Scientist: The target is the primosomal protein N C-terminal domain-containing protein from an Acidobacteriota bacterium.

Target sequence: MHYPPSTALANVIAQHAKLEEAARVATEIGKFLERLDAPEQRIKVLGPTPAPLARIEGRYRIQFLLKSISRARLHEVLRRLADECDRQGIPPQSVMIDMDPVSIM

Starting nanobody, numbered sequentially along the chain: QVQLQESGGGLVQAGGSLRLSCAASGTTLSDYDTGWYRQAPGKERELVAGILNGGAPIYADSVKSRFTISRDNAKNTVYLQMNSLKPEDTAVYYCAAFSGFGRGDDYWGQGTQVTVSS

The predicted pose of the binder on its target:
Amino acid sequence: MHYPPSTALANVIAQHAKLEEAARVATEIGKFLERLDAPEQRIKVLGPTPAPLARIEGRYRIQFLLKSISRARLHEVLRRLADECDRQGIPPQSVMIDMDPVSIM
Amino acid sequence: QVQLQESGGGLVQAGGSLRLSCAASGTTLSDYDTGWYRQAPGKERELVAGILNGGAPIYADSVKSRFTISRDNAKNTVYLQMNSLKPEDTAVYYCAAFSGFGRGDDYWGQGTQVTVSS
Repeated sequence: MHYPPSTALANVIAQHAKLEEAARVATEIGKFLERLDAPEQRIKVLGPTPAPLARIEGRYRIQFLLKSISRARLHEVLRRLADECDRQGIPPQSVMIDMDPVSIM
Repeated sequence: QVQLQESGGGLVQAGGSLRLSCAASGTTLSDYDTGWYRQAPGKERELVAGILNGGAPIYADSVKSRFTISRDNAKNTVYLQMNSLKPEDTAVYYCAAFSGFGRGDDYWGQGTQVTVSS
């Protein structure tokens, strides 16, 4: 007896003390994710949207929720996203990635 | 070719309301990140409200819960509803549309003055 496969999830959060900068990072993340819309990757992207309960330590936080039936594909997309942010000079603290943020629910 | 035209500014008493409009021609606003910026005398221009392409609205803390940004795609127009206005909201307000948020070289309106008297 097999249970249905579960969906892999990741939160990708653009954050910064200034609204314009958080929005700029979120836009670059969004552009990158659109360029990766290849059939075999099949990543569903929700957002950008303000993160709920996310105004911690005076930072604006804008989130994307990424969903995939393939954890390996999701991990690869996130690795490539991190590499692209580094190439663009986006500080690591401006982008937070949280795998399976709702797995305990 | 692409033009953004703001309207709805003016003089208002503190506690009052104004609705700014930004009508676009020569492009489809829903294809862009859009936002309202303001600049008070002697201050830097700041983003106060925006709609990211495909996303929910975002707001600066100073205007959150008082201002509402919205877009009417049928009229190709972005609005800024400003309630509970304060003298600190006095500024020239600019509509902008970018292929990406930030200090862009895409499209800006000419600005509309909002003056809030105490």

Colleague: The structures and the changes in binding all come from computer predictions, not measurements.

Scientist: What does the first mutant, F101Y in the binder's CDR3, do?

Colleague: It ranks far worse than the starting design. F101 rests against A23 on a target helix, whereas the tyrosine mutant has no reliable predicted pose. An added hydroxyl may sit badly in that small nonpolar contact, but that is a guess. The starting design remains the parent.

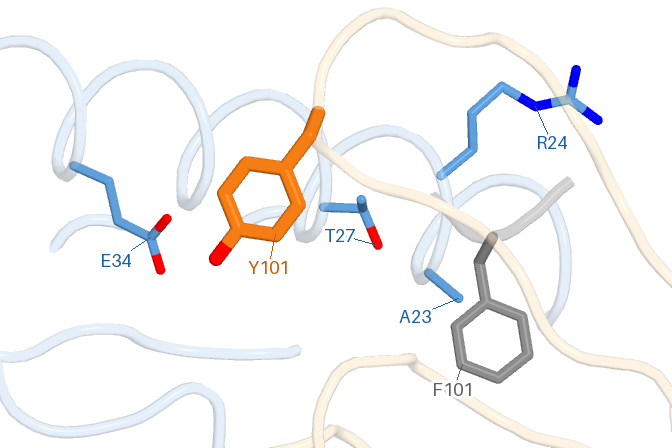
F101Y overlaid on the parent's pose near target A23, R24, T27 and E34, with the old side chain gray, the new one orange and target residues blue. These views use one predicted model apiece and draw its polar contacts as dashes; the description keeps to bonds found in a majority of the models.

Scientist: And F101Y together with G55R in CDR2?

Colleague: That is expected to reduce affinity sharply. G55 only grazes target loop residue P48, and the mutant finds no convincing placement. F101Y alone does the same, so we learn little about the arginine.

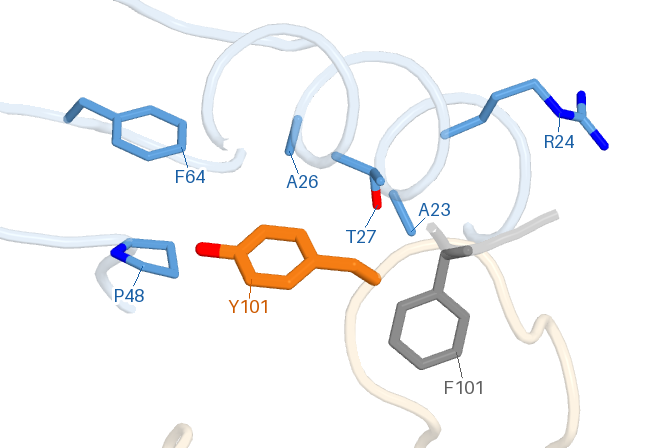
F101Y with target A23, R24, A26, T27, P48 and F64.

Scientist: What about Y59W in CDR2 with G100A in CDR3?

Colleague: The pair ranks much worse, with no dependable pose. Y59 lightly touches target L19 and Y60, and G100 brushes target T27 and K31. Both substitutions add bulk, but such faint contacts don't explain the loss.

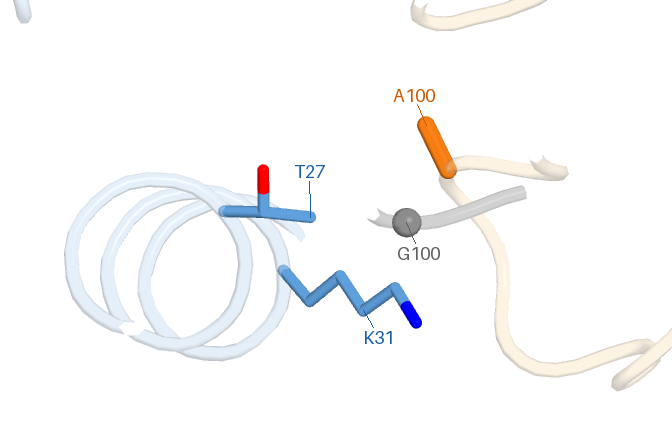
G100A overlaid on the parent's pose near target T27 and K31.

Scientist: Suppose we combine L52V in CDR2 with G100P.

Colleague: Expect a large drop in affinity; the binding position becomes uncertain. L52 packs against target P48 and the strand residue I62, which a shorter valine might not reach. Proline also constrains a backbone that glycine leaves flexible, so either could be responsible.

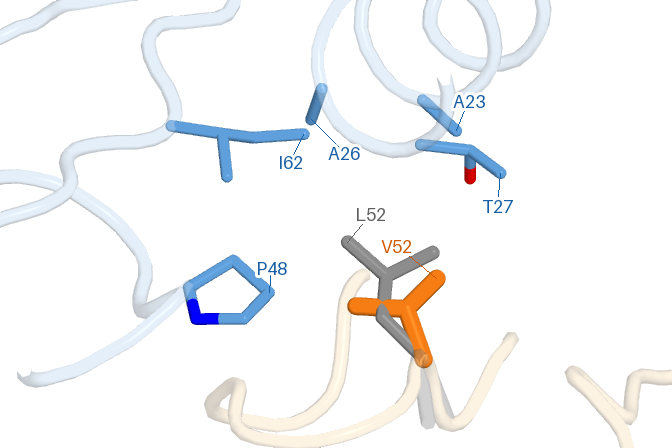
L52V overlaid on the parent's pose near target A23, A26, T27, P48 and I62.

Scientist: How do N53L in CDR2 and S99R in CDR3 fare?

Colleague: They rank better, and this mutant becomes the parent. Like the asparagine, L53 skims target P48, now adding G47, while R99 stays as loosely against target T27 and K31 as the serine. The binder's L52 gains packing on target A23. The loops may settle differently, but these contacts don't single out either substitution.

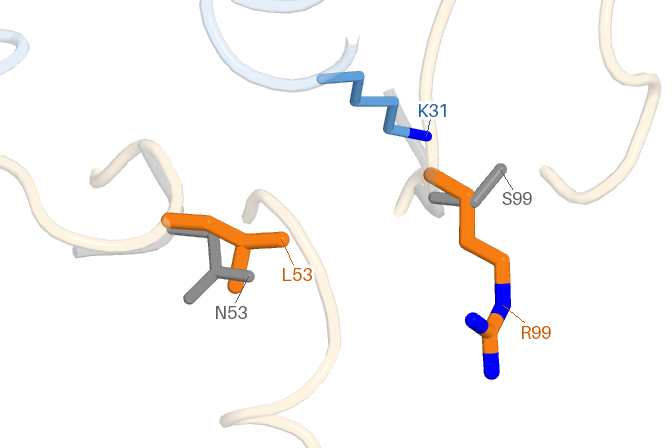
S99R and N53L, with target K31.

Scientist: What does F101Y do on this parent?

Colleague: Here it is expected to enhance affinity, and it carries forward. F101 now lies against target R24. Tyrosine keeps that contact, extends to target V25, E28 and I90, and hydrogen-bonds to E28 through its backbone. Framework Y37 also gains a hydrogen bond to target R24. The ring's changed surroundings may be why the same substitution goes the opposite way from before: tyrosine suits a mix of charged and nonpolar neighbors.

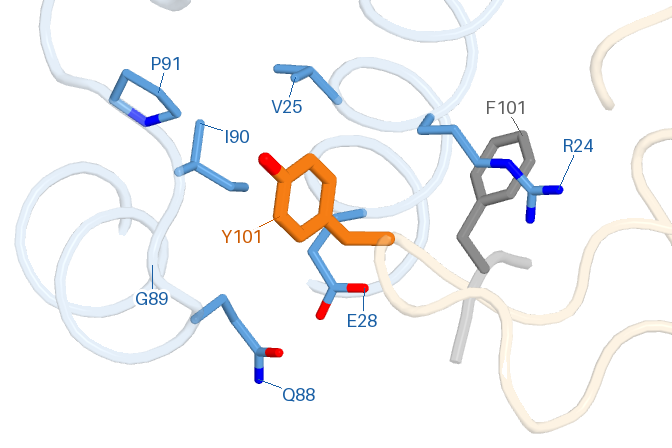
F101Y with target R24, V25, E28, Q88, G89, I90 and P91.

Scientist: And I58T in CDR2 with R103W in CDR3?

Colleague: Far worse in the ranking, and no trustworthy pose emerges. I58 packs on target L19, P50 and I62, a nonpolar patch that probably suits threonine less. R103 forms salt bridges with target E20 and E21, which tryptophan cannot make. Either loss could account for it.

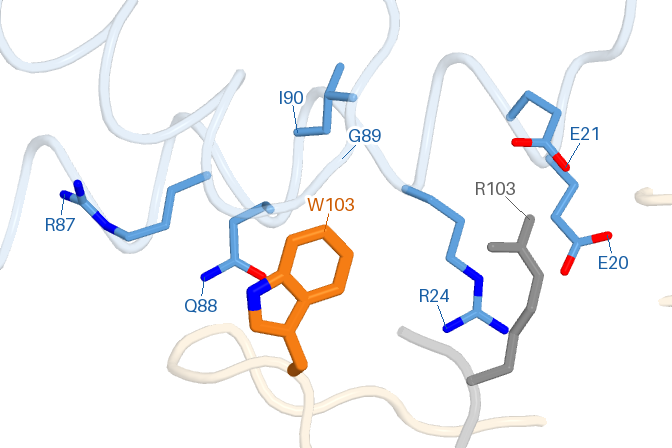
R103W overlaid on the parent's pose near target E20, E21, R24 and R87 to I90.

Scientist: What happens with L53M and Y101F?

Colleague: Affinity is expected to fall steeply. M53 only brushes target P48, a small change. F101 sits on target A23 and R24, giving up the tyrosine's contacts with V25, E28 and I90. The binder also loses R103's salt bridges and Y37's hydrogen bond to target R24. That suggests CDR3 shifts, though methionine may share the blame.

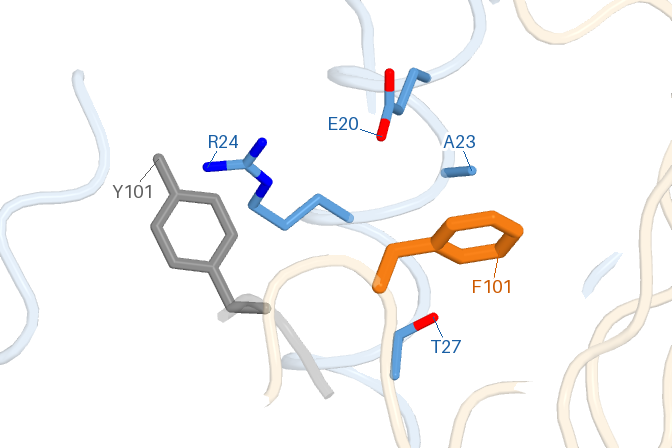
Y101F, with the parent overlaid on the mutant's pose, near target E20, A23, R24 and T27.

Scientist: How about L52N with Y59R, both in CDR2?

Colleague: This mutant ranks far below the parent and cannot be placed with confidence. Polar asparagine is plausibly a poor substitute for leucine against target P48 and I62. Y59 has only marginal contact with target L19 and Y60, but the arginine's effect can't be separated out.

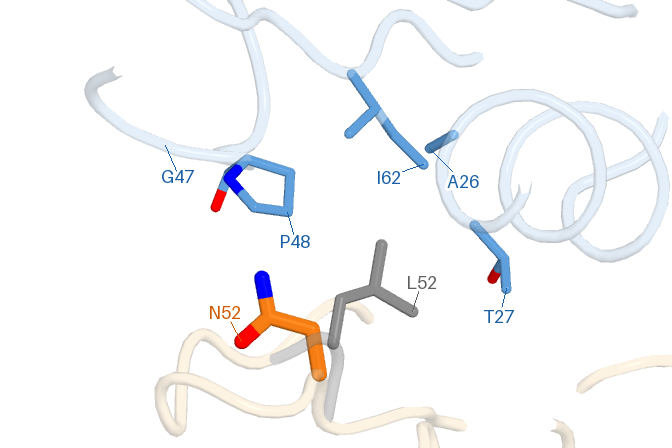
L52N overlaid on the parent's pose near target A26, T27, G47, P48 and I62.

Scientist: And two glutamines, G55Q and Y101Q?

Colleague: They are expected to reduce affinity greatly, leaving no settled pose. One replaces the ring lying across target R24, V25, E28 and I90. The other puts a side chain where glycine skirts target G47 and P48. Which matters more is unclear.

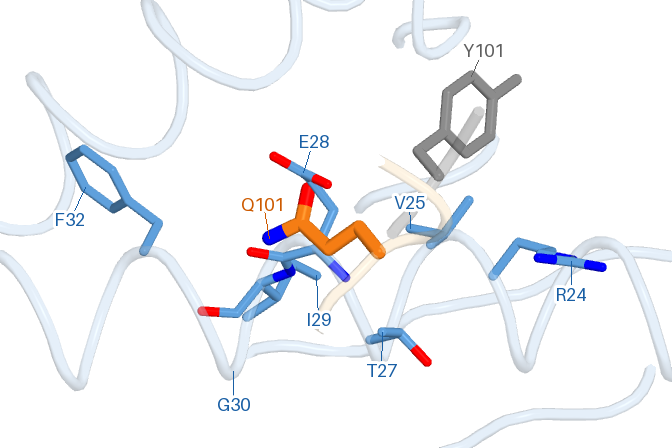
Y101Q overlaid on the parent's pose near target R24, V25, T27 to G30 and F32.

Scientist: What about two threonines in CDR3, F98T and Y101T?

Colleague: The ranking is about unchanged, so the parent stays. F98's packing on target R24 disappears, T101 just grazes target R24, E28 and K31, and Y37 loses its hydrogen bonds to target E20 and R24. In CDR2, L52 gains packing on target A23 and A56 on target T49. That may compensate, but the contacts don't really explain the tie. Evidently tyrosine isn't indispensable at 101.

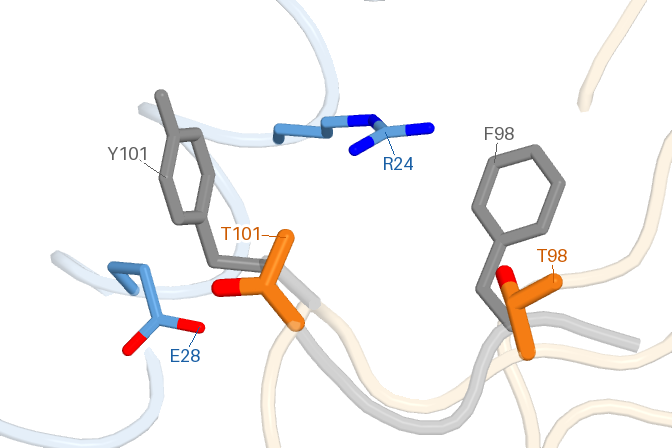
Y101T and F98T, with the parent overlaid on the mutant's pose, near target R24 and E28.

Scientist: How does G54A with Y59F, in CDR2, compare?

Colleague: It ranks much worse, with no reliable placement. G54 is only in light contact with target G47 and P48, as is Y59 with target L19 and Y60. The loop's shape might depend on the glycine or the hydroxyl; the contacts give no answer.

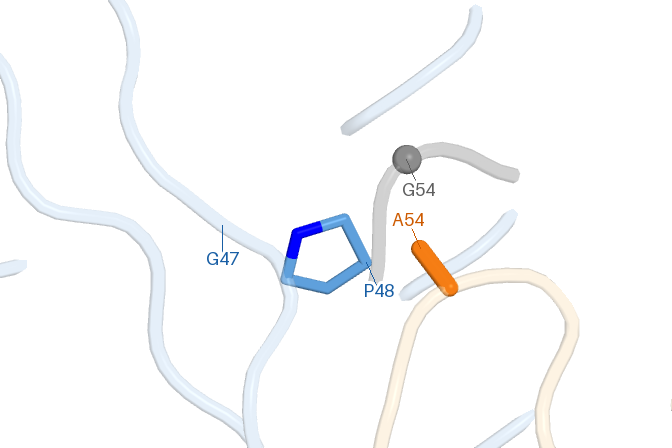
G54A with target G47 and P48.

Scientist: And G55R by itself?

Colleague: A large reduction in affinity is expected. Glycine sits at the edge of target G47 and P48, and with arginine there the pose becomes uncertain. This parent's CDR2 apparently doesn't accommodate that substitution alone.

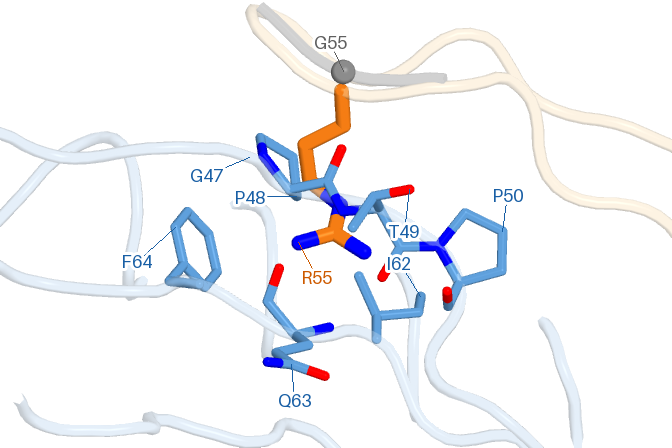
G55R overlaid on the parent's pose near target G47 to P50 and I62 to F64.

Scientist: What if G55R comes with its neighbor A56M?

Colleague: Together they are expected to enhance affinity, giving a new parent. The binder's R55 hydrogen-bonds to the backbone of target G47. M56 trades alanine's backbone hydrogen bond with target P48 for packing across P48, T49, P50 and I62. The binder's L52 moves from target P48 and I62 to A23, and L53 gains target T27 and G30. Methionine seems to fill the nonpolar patch and reseat the loop. Adding it reverses the result for G55R, though we have no A56M single mutant to show whether the arginine helps.

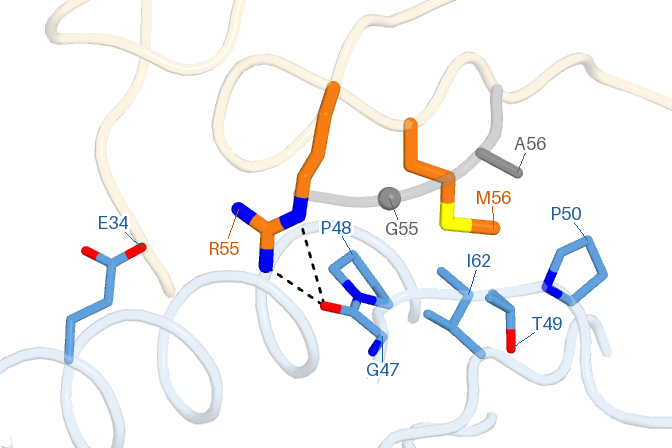
A56M and G55R with target E34, G47 to P50 and I62.

Scientist: What do G100P and Y101N do in CDR3?

Colleague: They rank far worse. In this parent, G100's backbone hydrogen-bonds to target R24, and Y101 covers target R24, V25, E28, G89 and I90. Proline merely brushes target T27 and K31, and asparagine only K31. Framework Y37 loses its hold on target E20 too. The pair seems to loosen the grip along the helix.

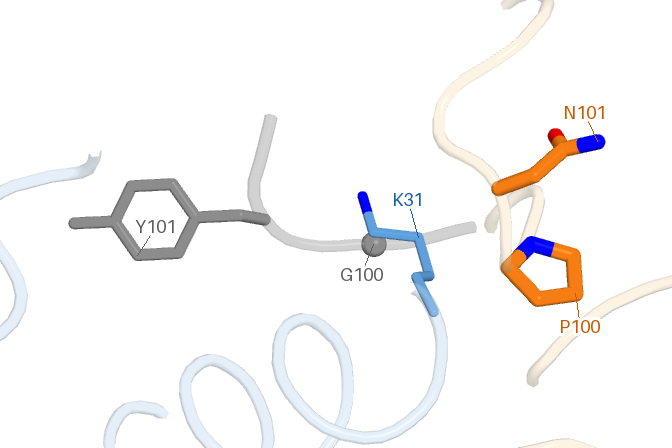
Y101N and G100P, with the parent overlaid on the mutant's pose, near target K31.

Scientist: And G102R, in the same loop?

Colleague: Expected affinity is about the same, and the substitution isn't kept. Glycine's backbone hydrogen bond to target R24 gives way to hydrogen bonds with target Q88 and the backbone of R87. It looks like an even trade.

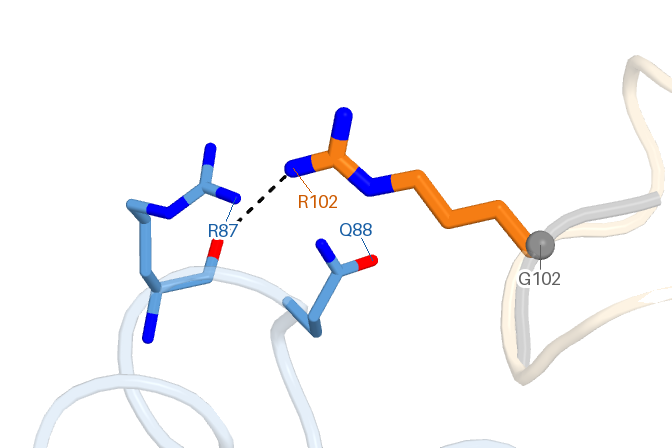
G102R with target R87 and Q88.

Scientist: What about the reversion R99S?

Colleague: It ranks level with the parent, which keeps R99. Both residues hydrogen-bond to target K31 through their backbone, and Y101 just loses its packing on target G89. The arginine side chain seems to add little here. That hints that N53L drove the earlier gain, although the background has since changed.

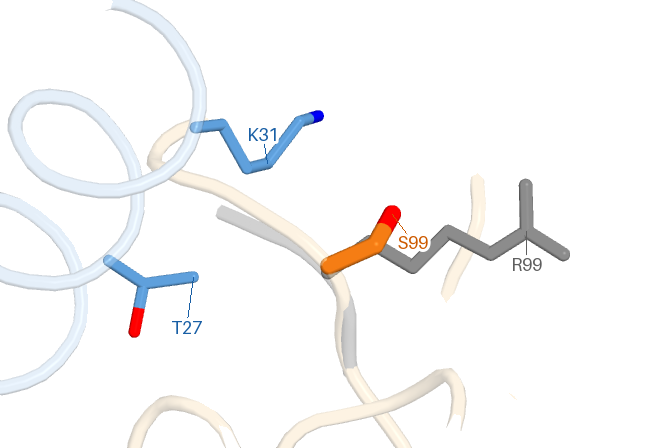
R99S with target T27 and K31.

Scientist: And G100A alone?

Colleague: It is expected to reduce affinity. Alanine loses the backbone hydrogen bond to target R24 and only skims target T27, E28 and K31. The binder also loses Y37's hydrogen bond to target R24 and framework E44's salt bridge with target K18. Glycine probably permits a close approach or backbone shape that even a methyl group disturbs, consistent with every mutant at this position ranking worse.

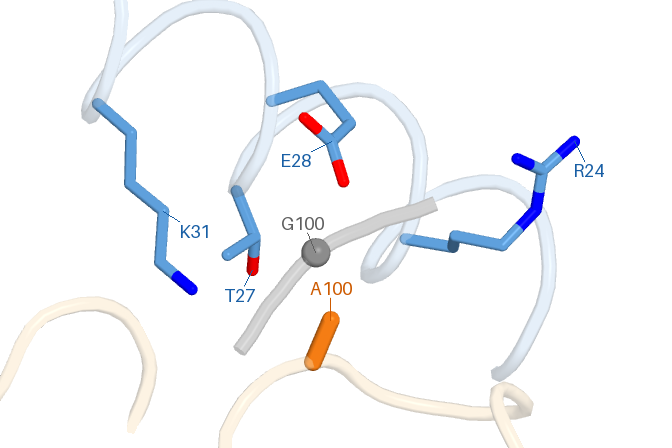
G100A with target R24, T27, E28 and K31.

Scientist: Which design comes out best overall?

Colleague: The one carrying N53L, G55R, A56M, S99R and F101Y. It ranks far better than the start, and its interface is predicted with confidence.

Its sequence: QVQLQESGGGLVQAGGSLRLSCAASGTTLSDYDTGWYRQAPGKERELVAGILLGRMPIYADSVKSRFTISRDNAKNTVYLQMNSLKPEDTAVYYCAAFRGYGRGDDYWGQGTQVTVSS

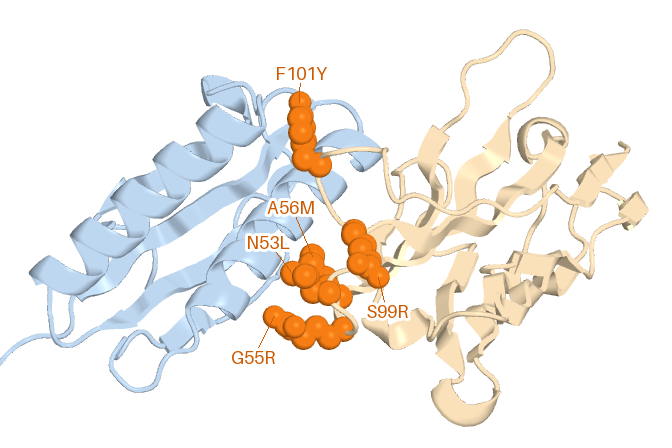
The final complex, with the target pale blue, the binder pale orange and side chains that differ from the start as orange spheres.

Scientist: So what does this target want from a binder?

Colleague: The predictions favor a close fit around the helix bearing target R24. In the binder, F98 and Y101 pack against that arginine, while Y37, D106 and the backbones of G100 and G102 supply polar partners. Positive R103 pairs with target E20 and E21. Glycine is preferred at 100, and tyrosine over phenylalanine at 101 once L53 and R99 are present. Positions 99 and 102 look more tolerant.

In CDR2, they favor nonpolar side chains: M56 across target P48 to P50 and I62, L53 against target T27, G30, P48 and F64, and L52 and I58 on target A23 and L19. Around these, binder D33 hydrogen-bonds to target T27, E44 pairs with target K18, L47 packs on target L19 and E20, and D61 engages the target's R55 and Y60.

They argue against replacing G100 or introducing G55R without M56. Smaller or polar residues at 52 and 58, substitutions at 54 and 59, and loss of R103's charge also look risky, though each appears only in a double mutant.